The target is the fibrinogen C-terminal domain-containing protein of the mussel Mytilus, possibly a single domain of it. Its binding site combines an N-terminal strand, the helix that follows and a strand near the C terminus, with hydrophobic side chains gathered between them. The binder is a nanobody.

Target sequence: MRLYFIGNDNLHKILSTQNYKLRIDLEDWNGETRYAEYDTFVVGNENTNYMLTIAGYSGDAGDCMINPPRGSMYQINGMEFTTLDSDNDKHGSINAAVSKHSGWWFKYSTDANLNGKFYTTEQTHNDAIYWQSLHSAEVSLKSVSMKIKPN

Starting nanobody: QVQLVESGGGPVEAGGSLRLSCAASGRTSSINLMAWFRQAPGKEREFLSVLNWGGTTLSIADSVKGRFTMSRDPAKITVYLQMNGLKPEDTAVYYCAAAYGILISGSGILIPVDDWGQGTQVTVSS

Modelled complex:
């Protein structure tokens, strides 16, 4: 297996050296492919709880990160990273990471749940890997990738 | 299809230094990241350092911070791992790796290594 996980500290260090754009490629269970790009993609250090800064949407998937279809409670720009057992998120509303079974930059929820649970069939689940605007619902995707490129 | 050729490994006494090189050839224009990994006997492959090809980037594992330094030759498709203060626990096969992108999870990044070098043995004697 050629995948190696290297954690949020390393993501921050890589992203802090220059401007990076974020590229997201999505495939649903019908074989439809869509993409989103963000011209600015920055993740803060541990002292900021890995705060996300994201801007400059383009693509054909719809903007689920900055201007999500379900409104401002679902946007993730400027949010701190939340986990199930992280002491870094001591806000009173802890259910997003619990209900999604994943770490992510939740405000209260998200319209882009790209670190969610992988389902082997098309399903509607609140913890699925989904991009809300594709199906106007939390519908599991066949595949997703998030990549960075220098700007 | 990138070919990676490591060099500079070998035996070294504890406290010594080695400089590993990794020269990339072939379709190098698609490389986004270059990385160093190592694998000690009986252990899983361990990330050491990664450099972004489009700029001067260095991320280094805590286990080697302060002793190992990754760099690149700006004129060539070549990266280096300078290893100082070597210890017997640094004995491993050291691998150069190339990736054409990264995958991002919510808890960090996954490096989908697309091409590996064959590895170079570093043996640190006490």

All structures and binding effects described here, however reasonable they look, are computed rather than measured.

In the starting model, CDR3 residues I109, I111 and V113 form backbone hydrogen bonds with the target's I6, Y4 and R2, respectively. Binder I104 reaches among target L11, F41, M146 and I148, while CDR2 meets the helix and framework residues cover target Y4 and I6. Each candidate is made from, and compared with, the best design so far, called the template.

The first candidate, S29→F/G106→S, is predicted to diminish binding. In the template, S29 in CDR1 has no lasting target contact, while G106 in CDR3 grazes several target residues, including F81, W104 and N115. A side chain may crowd that spot, but the candidate cannot be placed reliably on the target, and neither mutation can be blamed alone.

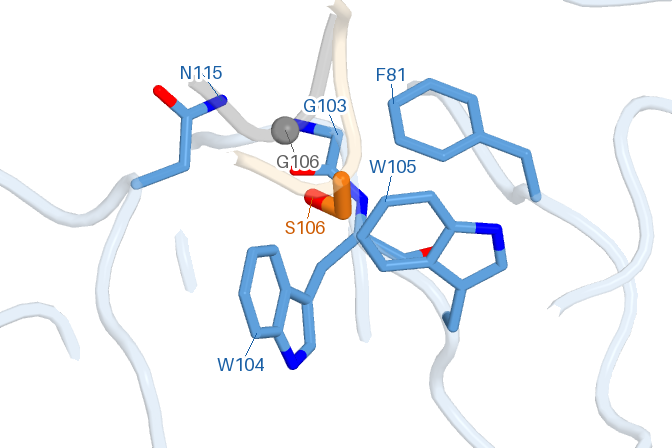
G106→S laid onto the template's pose near target F81, G103, W104, W105 and N115, with the old residue gray, the new one orange and target residues blue. These views use one predicted model apiece and draw its polar contacts as dashes; the text follows the consensus of the predictions, so the two can differ.

With S105→Q/G108→L, predicted binding also diminishes. Binder S105 lies at the fringe of target F5 and N115, and the backbone of G108 hydrogen-bonds to target N8. The candidate has no dependable bound model. One possibility is that this stretch of CDR3 needs the small size or flexibility of glycine.

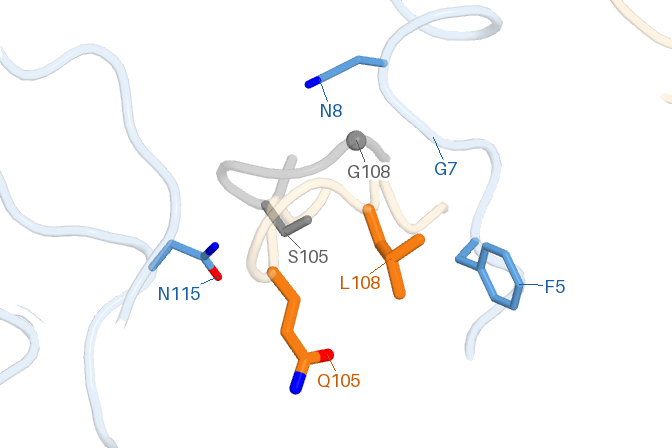
S105→Q/G108→L beside target F5, G7, N8 and N115.

The single mutation L110→V is predicted to diminish binding, so the starting design remains the template. L110 sits between two strand-pairing residues of CDR3 and rests against target F5. The shorter valine might lose that contact in this setting, although its placement is too uncertain to tell.

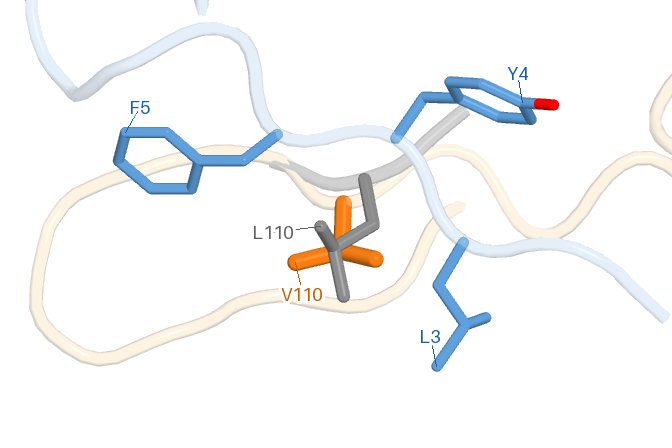
L110→V with target L3, Y4 and F5.

G101→D is predicted to boost binding. This CDR3 glycine has no persistent partner, whereas aspartate lies against target K147 and forms a salt bridge with it. Pairing the opposite charges is the likely benefit. Nearby CDR2 contacts also adjust, with binder N52 gaining target T17 and L58 gaining target I14, while a few others lapse. The candidate becomes the template.

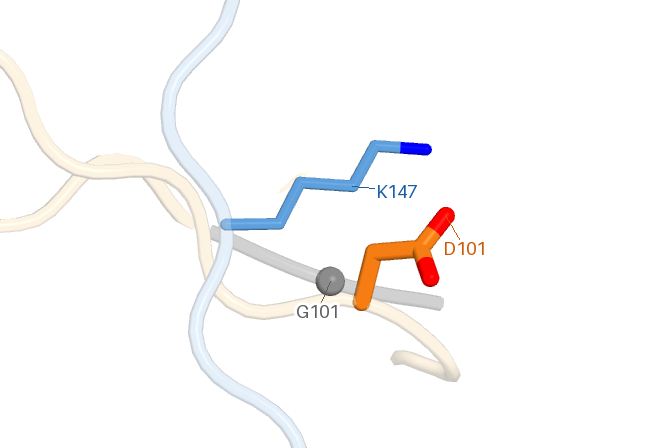
G101→D and target K147.

Next, G54→T/D101→W is predicted to diminish binding sharply. Tryptophan removes the charge that pairs with target K147 and adds considerable bulk, while threonine enlarges a CDR2 position that only skims target Q18. Loss of the salt bridge is a reasonable suspect, but no clear complex emerges and the two effects cannot be separated.

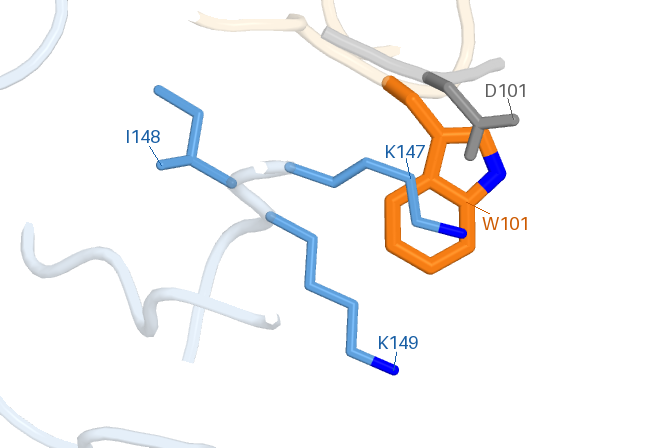
D101→W near target K147, I148 and K149.

For S107→H/P112→I, the prediction is greatly diminished binding. The template's S107 contacts target F81, and its P112 lies against target M1 and L3. Histidine may be hard to accommodate, or CDR3 may miss the backbone restraint of proline. Without a trustworthy bound structure, both remain conjectures.

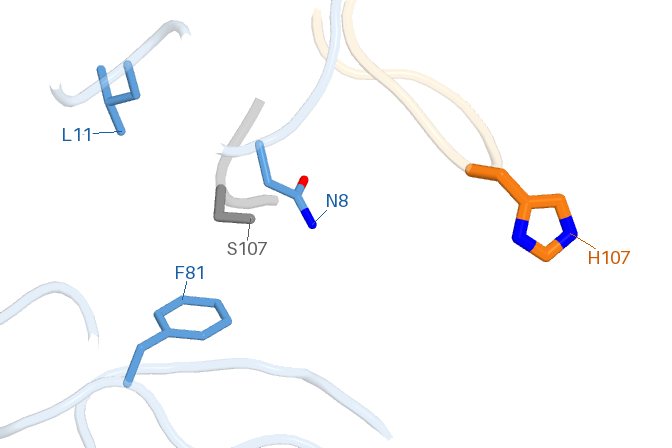
S107→H laid onto the template's pose, with target N8, L11 and F81.

N32→Y/P112→V is likewise predicted to diminish binding greatly. N32 in CDR1 only brushes target P150, and the candidate's own contacts are unresolved. This pair and the preceding one both remove the proline beside target M1 and L3, which suggests that it matters, though each includes a second mutation.

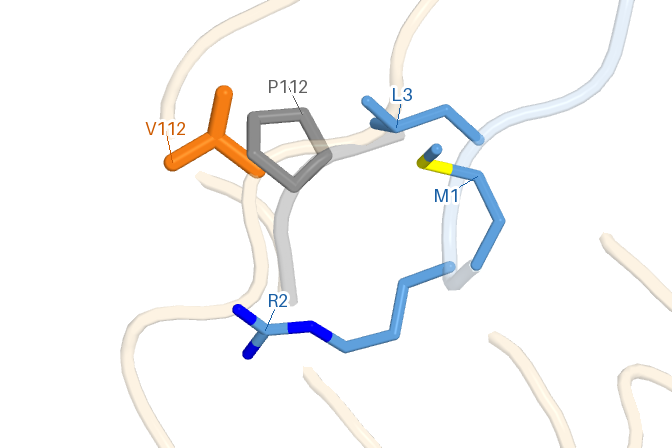
P112→V alongside target M1, R2 and L3.

L110→V, now made on the template carrying D101, is predicted to leave binding about the same. Valine touches target L3 where leucine touched F5. Meanwhile, binder P112 loses target L3 and N52 gains target I14, so the exchanges may roughly cancel. The mutation is not kept, but it shows that one substitution can fare differently in different backgrounds.

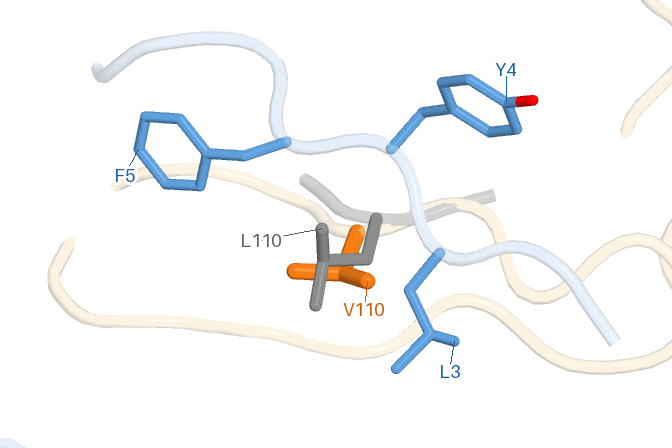
L110→V in the D101 background, with target L3, Y4 and F5.

I104→D is predicted to diminish binding severely. Isoleucine nestles among target L11, F41, M146 and I148, and its backbone hydrogen-bonds to that of M146. No reliable arrangement is found for the aspartate variant. Burying a carboxylate here would strip away its water without supplying a countercharge, which probably explains the result. Aspartate suits position 101, beside a lysine, but these surroundings are very different.

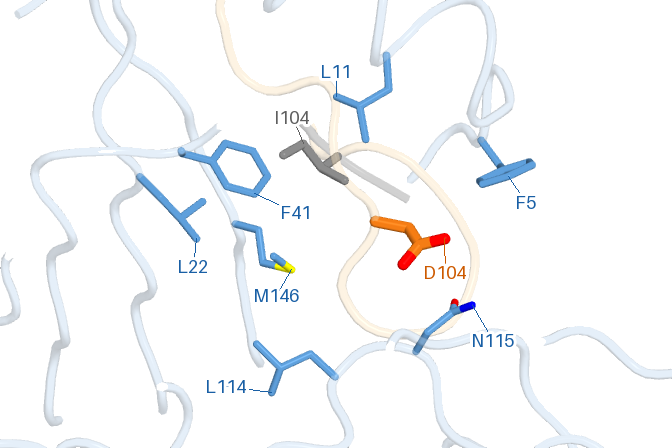
I104→D amid target F5, L11, L22, F41, L114, N115 and M146.

The pair S59→R/S107→R is predicted to boost binding. In CDR2, S59 has only glancing contact with target I6 and N10, whereas R59 lies against F5 and hydrogen-bonds to N10. Arginine can do both because it has a long aliphatic stem and a polar tip. Binder position 107 trades contact with target F81 for a backbone hydrogen bond to G7.

The whole nanobody also shifts. Its framework residue F37 moves from target Y4 to M1, and its L110 now faces target R2 and Y4. The gain may come from this rearrangement as much as from either arginine, and both mutations enter the template.

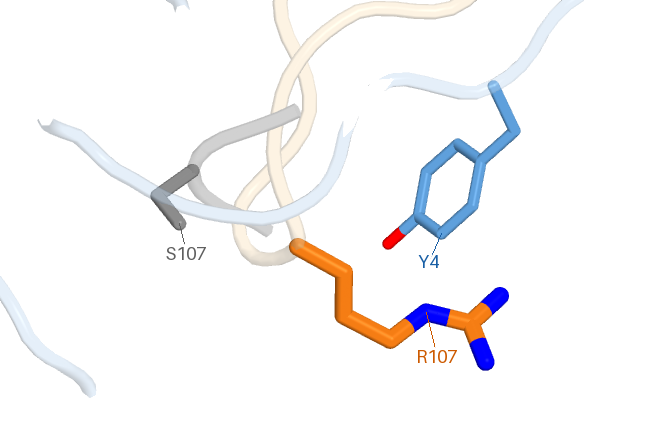
S107→R with target Y4, the earlier binder laid onto the new pose.

Predicted binding gets a boost from I104→L/L110→V. Leucine retains the contacts with target F41, M146 and I148 and the backbone bond to M146, though not the contact with L11. Valine keeps its predecessor's partners, target R2 and Y4. In CDR2, V50 moves from target F5 to L3, L58 picks up F5, and R59 switches its hydrogen bond from target N10 to the backbone of Y4. These conservative changes may help the interface settle, but their separate contributions are unknown. Both are carried forward.

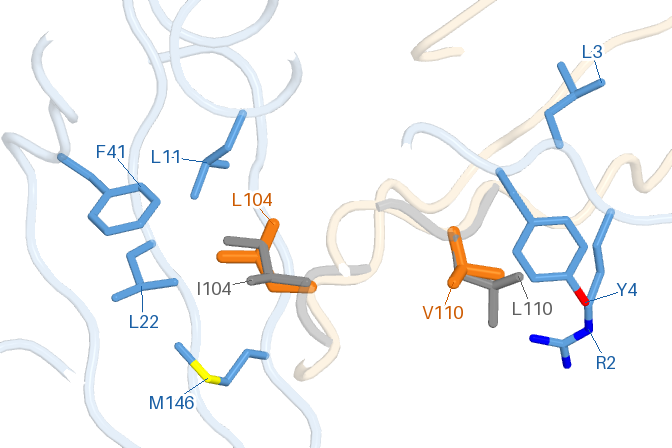
I104→L/L110→V with target R2, L3, Y4, L11, L22, F41 and M146.

The reversion R107→S leaves predicted binding essentially unchanged. Serine preserves the backbone hydrogen bond to target G7 and adds one to N8. Such bonds need no particular side chain, so arginine appears dispensable here, hinting that R59 mattered more in the earlier pair. The template keeps R107.

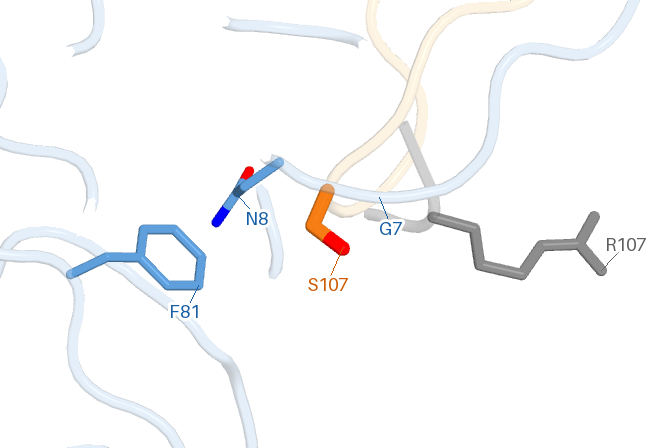
R107→S near target G7, N8 and F81.

L33→A is predicted to boost binding and joins the template. Neither residue at this CDR1 position makes sustained contact with the target, so direct contacts do not explain the gain. Elsewhere, binder N52 acquires a hydrogen bond to target Q18, L104 reaches target L11 and P112 meets target R2, while contacts of I102 with target Y20 and V113 with target L3 disappear. The smaller side chain may let neighboring loops seat differently.

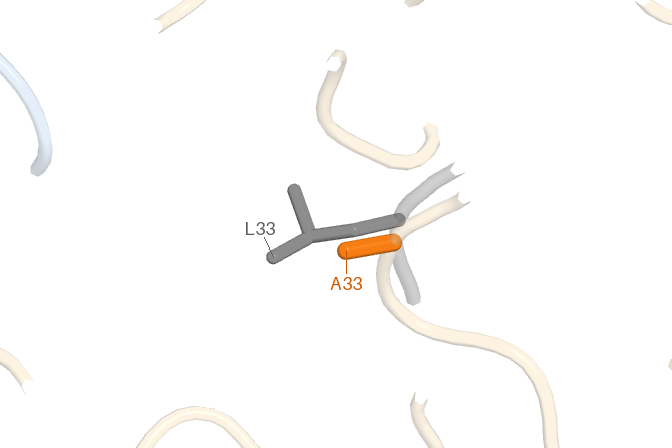
L33→A, with no target residue close enough to be drawn.

With L103→F/I111→D, binding is expected to diminish steeply. The template's L103 leans on target K147, and its I111 covers target F5 while pairing with the backbone of L3. Aspartate would put a charge against an aromatic face, and it also favors strand conformations less than isoleucine does. The candidate's placement is uncertain, however, and the bulkier F103 may contribute.

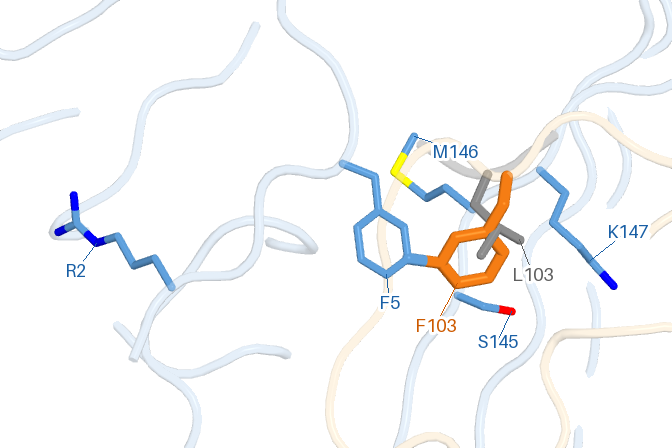
L103→F with target R2, F5, S145, M146 and K147.

P112→F on its own is predicted to diminish binding greatly. The proline touches target R2 and sits between the strand-pairing binder residues I111 and V113, while the phenylalanine variant yields no convincing complex. Together with the isoleucine and valine candidates, this suggests that hydrophobicity cannot replace proline's compact ring and restricted backbone.

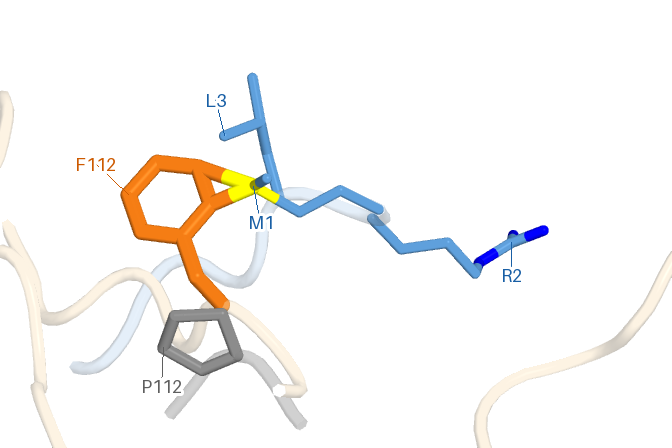
P112→F beside target M1, R2 and L3.

The best design overall carries L33→A/S59→R/G101→D/I104→L/S107→R/L110→V. It is predicted to bind far better than the starting nanobody, and its interface is modelled with confidence.

Final nanobody: QVQLVESGGGPVEAGGSLRLSCAASGRTSSINAMAWFRQAPGKEREFLSVLNWGGTTLRIADSVKGRFTMSRDPAKITVYLQMNGLKPEDTAVYYCAAAYDILLSGRGIVIPVDDWGQGTQVTVSS

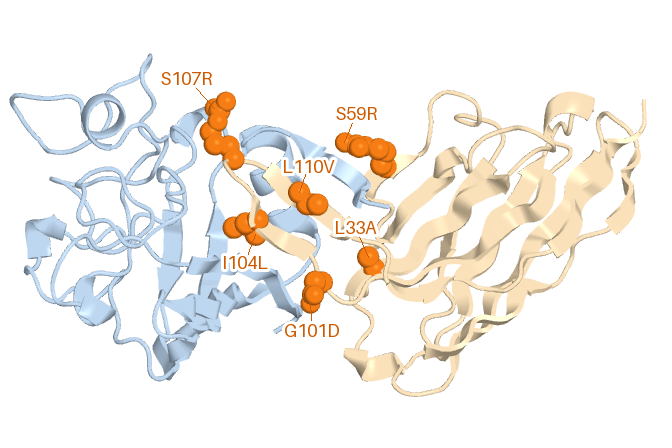
The final complex, with the target pale blue, the binder pale orange and side chains that differ from the start as orange spheres.

For this target, the predictions favor a CDR3 that pairs with both terminal strands. Binder I109, I111 and V113 bond to the backbone of target F5, L3 and M1, a register one residue away from the starting one, while binder I102 and L104 bond to target I148 and M146. The favored side chains are leucine or isoleucine at 104 for the hydrophobic cluster, aspartate at 101 for target K147, proline at 112 and, probably, a nonpolar residue at 111 for target F5.

CDR2 supports this core, with R59 against target F5 and N52 hydrogen-bonding to target T17, Q18 and Y20. Alanine is preferred to leucine at binder position 33, position 107 accepts serine or arginine, and the value of valine at 110 depends on its background. The predictions argue most directly against an acidic residue at 104 and against replacing P112. On the weaker evidence of paired mutations, they also discourage a charge at 111, giving up the salt bridge at 101 and enlarging the glycines at 106 and 108.